# Designing a nanobody against a NUDIX hydrolase

The target is a NUDIX family hydrolase from Bacillota.

Target sequence: MHFEEKGVDILKKSGEKAKKWIIENSVMADEDNRNLDCGFSRGDKWFRFRVGAIIIEEEKILFVRNRREEFYYTVGGGVRLGETSEEAIEREVYEETGLKYEVDRIAFIHEYFFNLRVDDIRRECQEISFYYLMKPMGRCMEITKESRTLGVREEFHWLALKELEKYEGYPEFLHEMIKNVRDDKRVGHLVTRRVEM

Starting nanobody, numbered sequentially along the chain: EVQLQESGGGLVQAGGSLRLSCAASGSISGAFAMGWYRQAPGKQREVVAVIRSDGGTKYVDSVKGRFTISRDNAKNTVYLQMNSLKPEDTAVYYCNVRFYNFPPINEWGKGTLVTVSS

Here is the predicted structure of the unmutated complex.
């Protein structure tokens, strides 16, 4: 086991590793890799189907945070071949939190267009994400299960809906759309095309 | 590979001002945000300010009204104007560029020290 210098060393190295990890985990040509994500990489094109959970208890939403950074994102992950997206989000929530949330309904379909440069190759990336509103369990449950992404420990935070503007939360559209998600039963269709800096 | 170089740090008396710069060398193709974080001795790194590619900005409450983040799109450079500096602002300031959030994909600079004397 290696503990690089706390925070600093991981942060210095994680960007290129993380870009490579994202691209390589979408390759379906190698069954021995045991990566069965619903996606592909073909030439300089990359695609992934993923899910995210909108979990609201006591007027707070559950977000994930890397302990070393001040931005937040939904619990979720890639859909595996052979499972439905509802099965995927229930699995992801359980794997990350230890809580057995059930799907209430699909709330948003998000088309996401972005780019990554890995090994001097600019990759055009496209991701389709289904965001599910989960049935509440009645209270903000304490999460004691350890979760890691790319080797970095994750924390789980219940953030008050009325204070969301204080936080850097992703996907960005939740800041606007979360107010009505429990009442508006229509499925929102949202497109993000990143403008490169 | 992206490399971020911070500059503009130094020693300043309380009430003074500094302007930090962060220049990206190499391609930031795919980046959608840049930001400044700081780490005081013995403490965890915290966000200071973020600017997104669409021009949106966010600040931690302790610096609102005193710090301004801005960017020069043509030069892949982001700035942090720091006014009315306080001893509590003493930290190493790091530049960050963001590419993706599910999970987080970032690149970090090496940092520049800001010391605010009382």
């Amino acid at each position: 086991m290696h503990f690089e210098e706390k925070g600093v060393d991981i942060l210095k190295k994680s960007g290129e590793k993380a870009k490579k990890w994202i691209i390589e985990n979408s390759v379906m040509a190698d069954e021995d890799n045991r990566n069965l994500d619903c996606g592909f990489s073909r030439g300089d094109k990359w695609f992934r189907f993923r899910v995210g959970a909108i979990i609201i208890e006591e007027e707070k939403i559950l977000f994930v945070r890397n302990r070393r950074e001040e931005f937040y994102y939904t619990v979720g992950g890639g859909v595996r071949l052979g499972e439905t997206s509802e099965e995927a989000i229930e699995r992801e929530v359980y794997e990350e939190t230890g809580l057995k949330y059930e799907v209430d309904r699909i709330a948003f379909i998000h088309e996401y267009f972005f780019n990554l440069r890995v090994d001097d190759i600019r990759r055009e990336c496209q991701e389709i994400s289904f965001y599910y509103l989960m049935k509440p369990m009645g209270r903000c449950m304490e999460i004691t299960k350890e979760s890691r992404t790319l080797g970095v420990r994750e924390e789980f935070h219940w953030l008050a809906l009325k204070e969301l503007e204080k936080y850097e939360g992703y996907p960005e559209f939740l800041h606007e759309m979360i107010k009505n998600v429990r009442d508006d039963k229509r499925v929102g269709h949202l497109v993000t095309r990143r403008v490169e800096m | 590979e992206v490399q971020l170089q911070e500059s503009g740090g130094g020693l300043v008396q309380a009430g003074g001002s500094l302007r930090l710069s962060c220049a990206a060398s190499g391609s930031i193709s795919g980046a959608f945000a840049m930001g400044w974080y700081r780490q005081a001795p013995g403490k965890q790194r915290e966000v200071v300010a973020v600017i997104r590619s669409d021009g949106g900005t966010k600040y931690v409450d302790s610096v609102k009204g005193r710090f301004t983040i801005s960017r020069d799109n043509a030069k892949n450079t982001v700035y942090l104007q720091m006014n009315s500096l306080k001893p509590e602002d003493t930290a190493v300031y790091y530049c960050n560029v963001r590419f993706y959030n599910f999970p987080p994909i970032n690149e970090w600079g090496k940092g520049t020290l800001v010391t605010v004397s009382s």

All structures and binding effects here come from computation rather than experiment.

## The CDR3 aromatics and outlying contacts

The first design changes the binder's phenylalanine 102 to valine. Its ring rests against target Arg50, Tyr73, Tyr170 and Pro171, while its backbone hydrogen-bonds to Arg48. The result is a large predicted loss, with no reliable binding pose. Valine is probably too small to replace the ring.

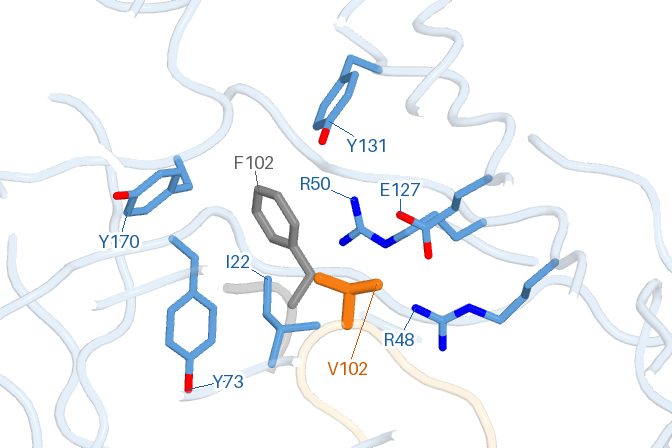
Phenylalanine 102 to valine near target Arg50, Tyr73 and Tyr170, with the old side chain gray, the new one orange and target residues blue. Here and below, any dashes link polar atoms that lie close in one sampled model; the text counts only contacts that most of the models share.

Next come lysine 58 to leucine and phenylalanine 99 to tyrosine. The lysine hydrogen-bonds to the target backbone at Glu165 and Tyr167, and the phenylalanine touches target Lys19. Together they give a predicted gain and become part of the parent sequence, the best so far. Leu58 only grazes the target, while Tyr99 meets target Leu116 and makes a backbone hydrogen bond to Tyr112. The whole pose shifts, and neither mutation can be credited alone.

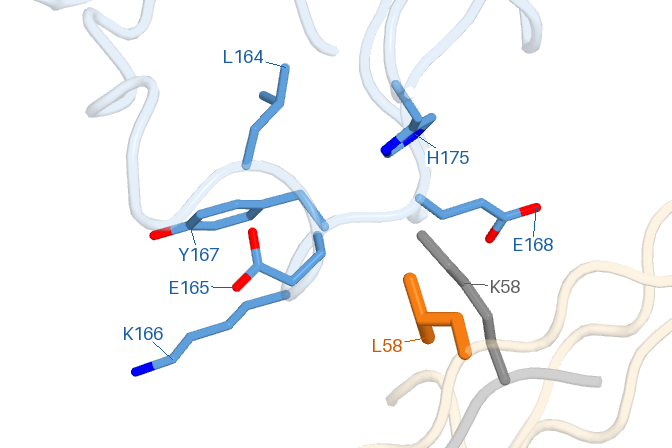
Lysine 58 to leucine beside target Glu165, Tyr167 and Glu168.

Another pair follows: glycine 30 to glutamine and leucine 58 to asparagine. Gly30 brushes target Arg194 and Val195, and Leu58 sits loosely by Glu165, Tyr167 and Glu168. A predicted loss follows, even though Gln30 bonds to the target's Val195 backbone and Asn58 restores the bonds lysine made. A salt bridge from binder Arg45 to target Glu70 disappears, so changes elsewhere may outweigh the new bonds.

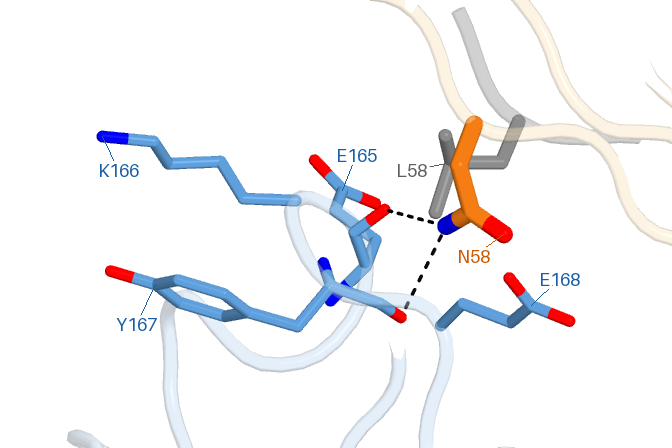
Leucine 58 to asparagine beside target Glu165, Tyr167 and Glu168.

Back in CDR3, the mutation is tyrosine 100 to asparagine. The tyrosine lies against target Tyr112 and Phe114 and hydrogen-bonds to Arg48 and Glu127. The predicted loss is large, and the complex cannot be modelled with confidence. Asparagine likely lacks both the ring's surface and the reach to those polar partners.

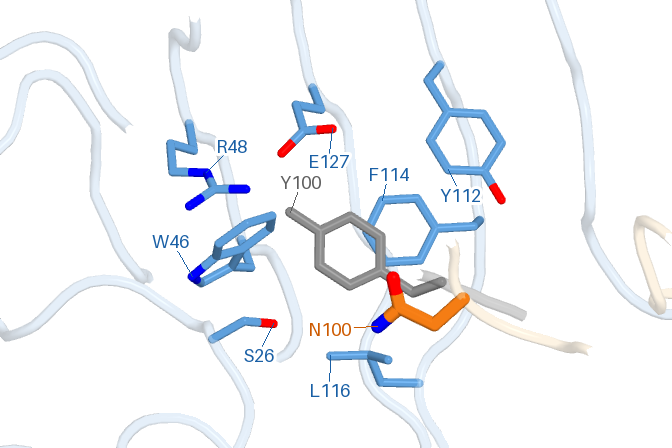
Tyrosine 100 to asparagine among target Arg48, Tyr112, Phe114 and Glu127.

## Around target Arg194 and Tyr170

Glycine 30 to asparagine revisits the light contact with target Arg194 and Val195. This brings a predicted gain, and Asn30 joins the parent sequence. It leans on target Val195 and Glu196 and hydrogen-bonds to the Asn115 backbone, plausibly filling space that glycine leaves empty.

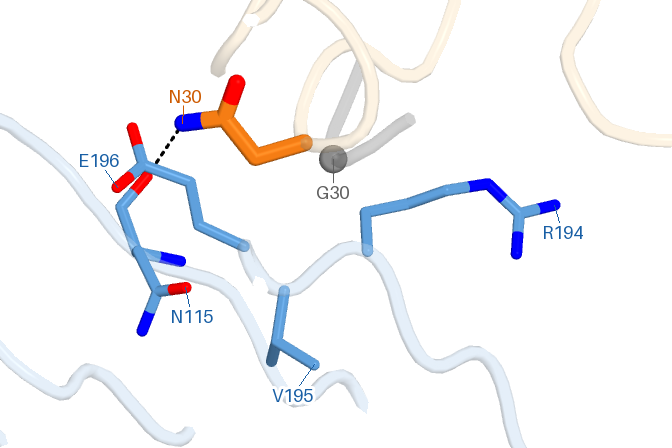
Glycine 30 to asparagine near target Asn115, Val195 and Glu196.

The next design combines phenylalanine 32 to methionine with phenylalanine 102 to valine. Phe32 contacts target Tyr170 and Arg194, while Phe102 meets Arg48, Arg50 and Tyr73. The pair produces a large predicted loss. Met32 trades target Tyr170 for Tyr112, and Val102 keeps nonpolar contacts but lacks the backbone bond to Arg48. Valine is the likelier cause, given its earlier result alone.

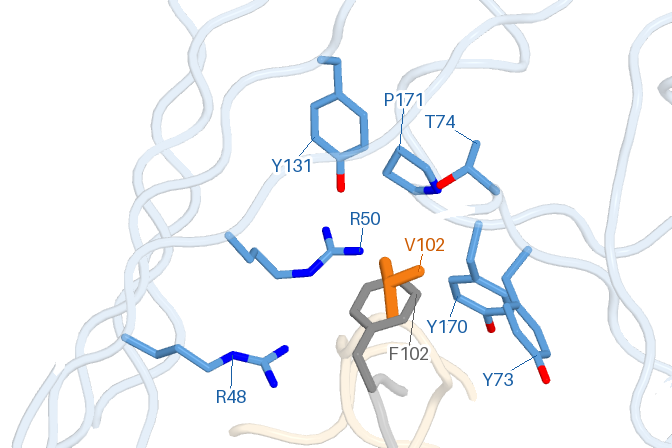
Phenylalanine 102 to valine near target Arg48, Arg50 and Tyr73.

Now phenylalanine 32 to leucine is paired with aspartate 54 to serine. Phe32 still touches target Tyr170 and Arg194, and Asp54 lies close to target Glu172, another negative charge. The outcome is a predicted gain, and both mutations carry forward. Leu32 keeps the ring's partners, while Ser54 hydrogen-bonds to Glu172. Relief of charge repulsion is an appealing explanation, although neither mutation is tested separately.

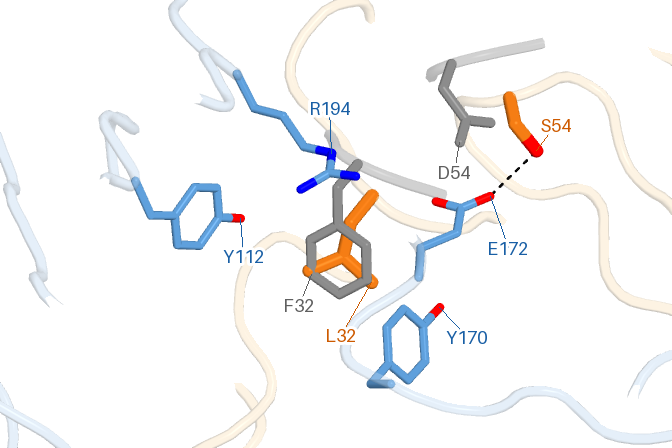
Phenylalanine 32 to leucine and aspartate 54 to serine, with target Tyr170, Glu172 and Arg194.

## Along CDR3

Arginine 98 to asparagine replaces a side chain that forms a salt bridge with target Glu168, hydrogen-bonds to Tyr170 and touches Phe71. It causes a large predicted loss. Only the Phe71 contact survives, suggesting that this acidic area calls for a long, positive side chain.

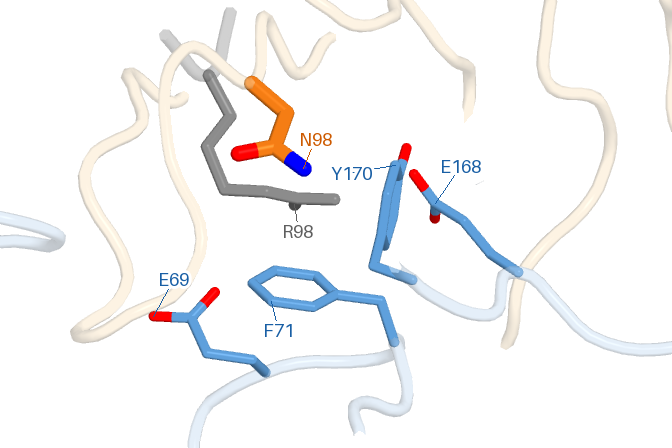
Arginine 98 to asparagine among target Phe71, Glu168 and Tyr170.

Asparagine 101 to aspartate adds a charge where the binder meets target Phe71 and Tyr170. Predicted binding is essentially unchanged, so the parent sequence stays. Asp101 gains a salt bridge with target Arg50 but leaves Phe71. The cost of shielding a charge from water may offset the new attraction.

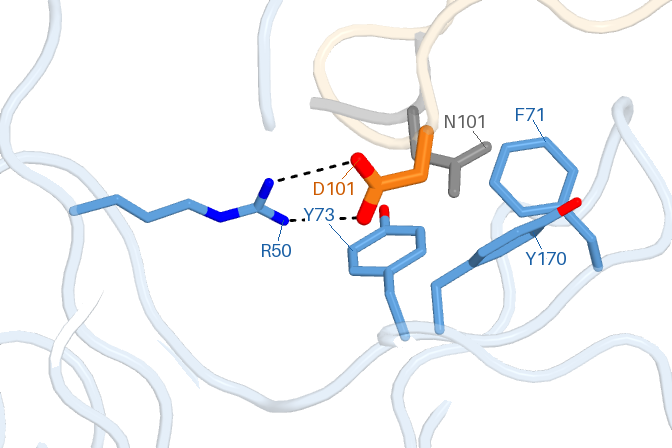
Asparagine 101 to aspartate near target Arg50, Phe71 and Tyr170.

In the parent sequence, Tyr99 now only skims target Tyr112, Phe114, Asn115 and Leu116. Changing tyrosine 99 to asparagine leads to a large predicted loss and leaves no dependable pose. Such light contacts hardly explain this. Since phenylalanine also supports a pose, an aromatic ring here may help shape the loop.

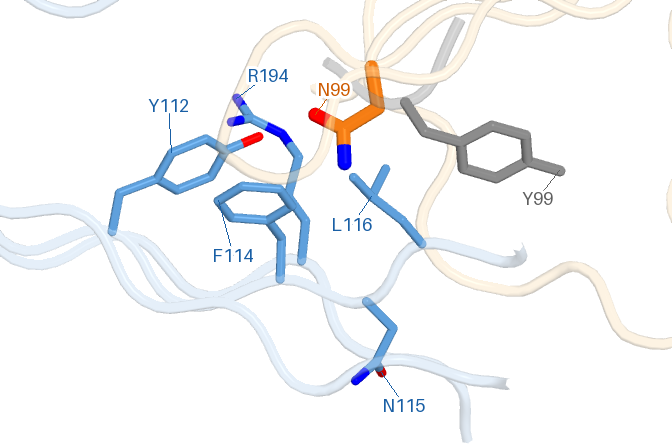
Tyrosine 99 to asparagine, laid onto the earlier design's pose, beside target Tyr112, Phe114 and Leu116.

Further along, asparagine 106 to serine shortens a residue that hydrogen-bonds to target Glu69. A predicted gain puts Ser106 into the parent sequence. Serine makes a bond to the same partner, so the contacts offer no clear reason for the improvement.

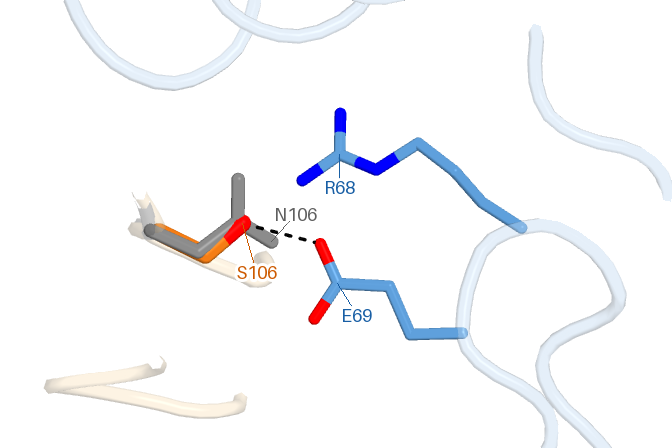
Asparagine 106 to serine beside target Arg68 and Glu69.

## Nonpolar patches and their polar neighbors

Leucine 58 to isoleucine reshapes a side chain now resting on target Lys166 and Glu168. There is no appreciable predicted change, and leucine stays. Ile58 touches target Tyr167 and Glu168 instead, so this spot seems to accept either shape.

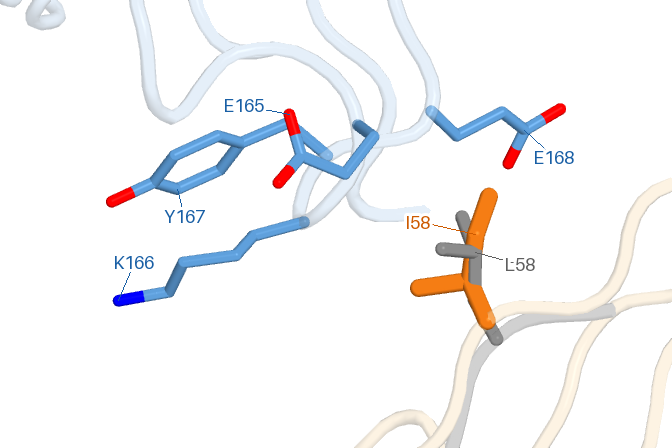
Leucine 58 to isoleucine beside target Lys166, Tyr167 and Glu168.

Isoleucine 105 to tyrosine puts a ring where the binder nestles among target Ala18, Lys19, Ile22 and Leu116. Here the predicted loss is large. Tyr105 keeps Ala18 and Leu116 but loses the others, and the binder's Glu1 gives up its bonds to target Asp120. The ring is probably too bulky for this niche.

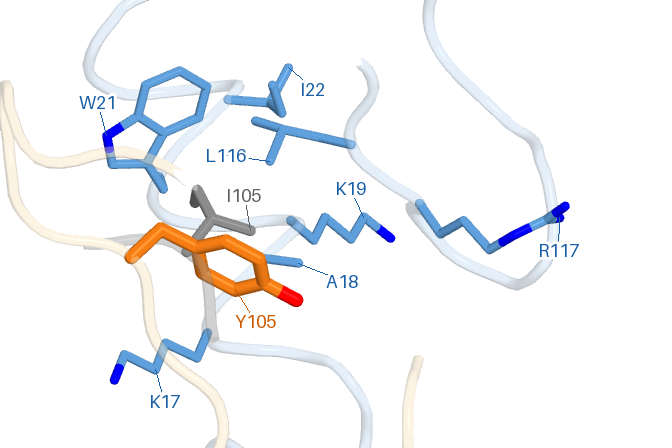
Isoleucine 105 to tyrosine among target Ala18, Lys19, Ile22 and Leu116.

Leucine 32 to isoleucine arrives with asparagine 101 to glycine. Both original residues touch target Tyr170, with Leu32 also meeting Arg194 and Asn101 meeting Phe71. The combination gives a large predicted loss. The pose shifts, with Ile32 keeping its partners and Gly101 left grazing target Trp21. Glycine may loosen the loop, but its effect is not isolated.

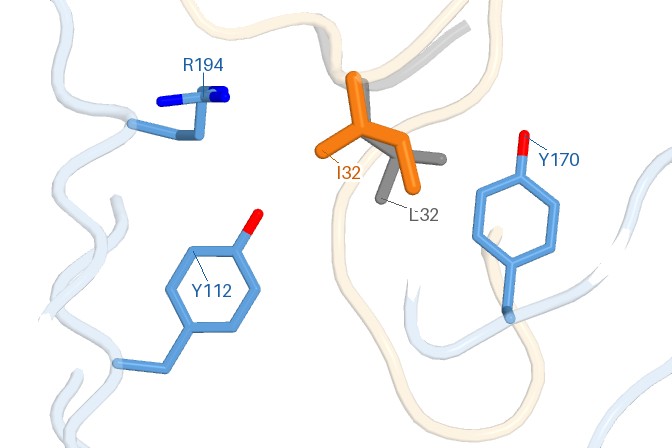
Leucine 32 to isoleucine near target Tyr112, Tyr170 and Arg194.

Arginine 98 to histidine alters a residue that now forms salt bridges with target Glu69 and Glu168 and touches Phe71. This is a predicted loss, though milder than with asparagine. His98 contacts target Phe71 and Tyr170 and hydrogen-bonds to Glu168. Shorter and mostly uncharged, it appears to replace arginine only in part.

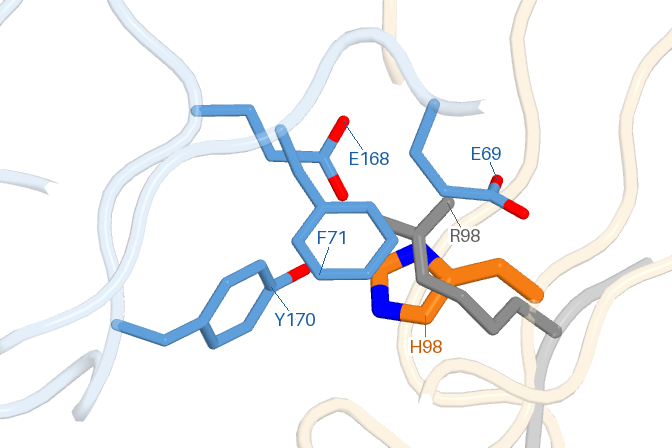
Arginine 98 to histidine among target Glu69, Phe71, Glu168 and Tyr170.

Asparagine 30 to histidine changes a residue lying against target Arg194, Val195 and Glu196, its earlier bond to Asn115 now absent. The prediction is about level, and asparagine stays. His30 has the same neighbors, suggesting that covering this surface matters more than a particular hydrogen bond.

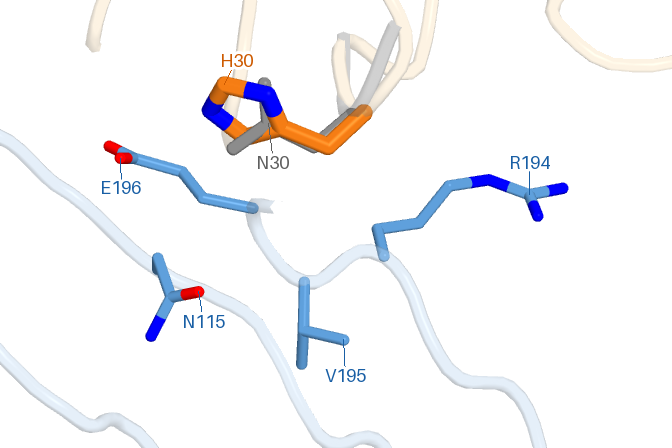
Asparagine 30 to histidine beside target Arg194, Val195 and Glu196.

## The whole interface

The best design carries Asn30, Leu32, Ser54, Leu58, Tyr99 and Ser106. It has a confidently modelled interface and shows a large predicted gain over the start.

Final sequence: EVQLQESGGGLVQAGGSLRLSCAASGSISNALAMGWYRQAPGKQREVVAVIRSSGGTLYVDSVKGRFTISRDNAKNTVYLQMNSLKPEDTAVYYCNVRYYNFPPISEWGKGTLVTVSS

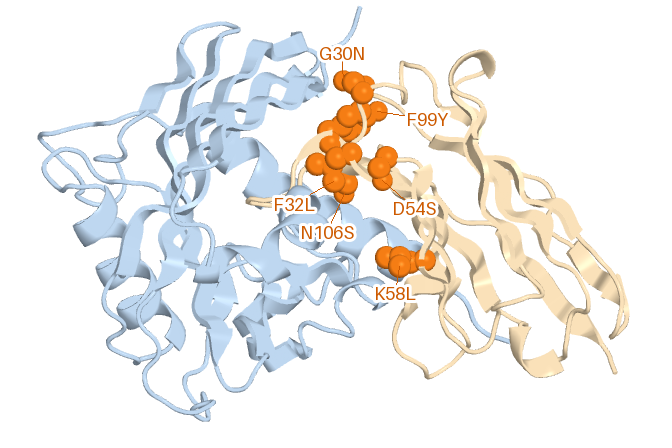
The final complex, with the target pale blue, the binder pale orange and side chains that differ from the start as orange spheres.

The predictions favor a binder anchored by CDR3. It needs Arg98 for the target's Glu69 and Glu168, an aromatic ring at 99, Tyr100 reaching target Arg48 and Glu127, and Phe102 against target Arg50 and Tyr73. Ile105 suits the niche beside target Ala18 and Ile22.

Around that core, they favor asparagine or histidine at binder position 30, leucine or isoleucine at 58, and serine at 106. Asparagine and aspartate serve equally at 101. Leu32 and Ser54 are favored as a pair, with a neutral hydrogen-bond donor facing target Glu172.

The changes to avoid are shrinking the CDR3 aromatics, removing the charge at 98, crowding position 105 and, less certainly, placing glycine at 101. An added hydrogen bond or salt bridge does not by itself ensure a predicted gain.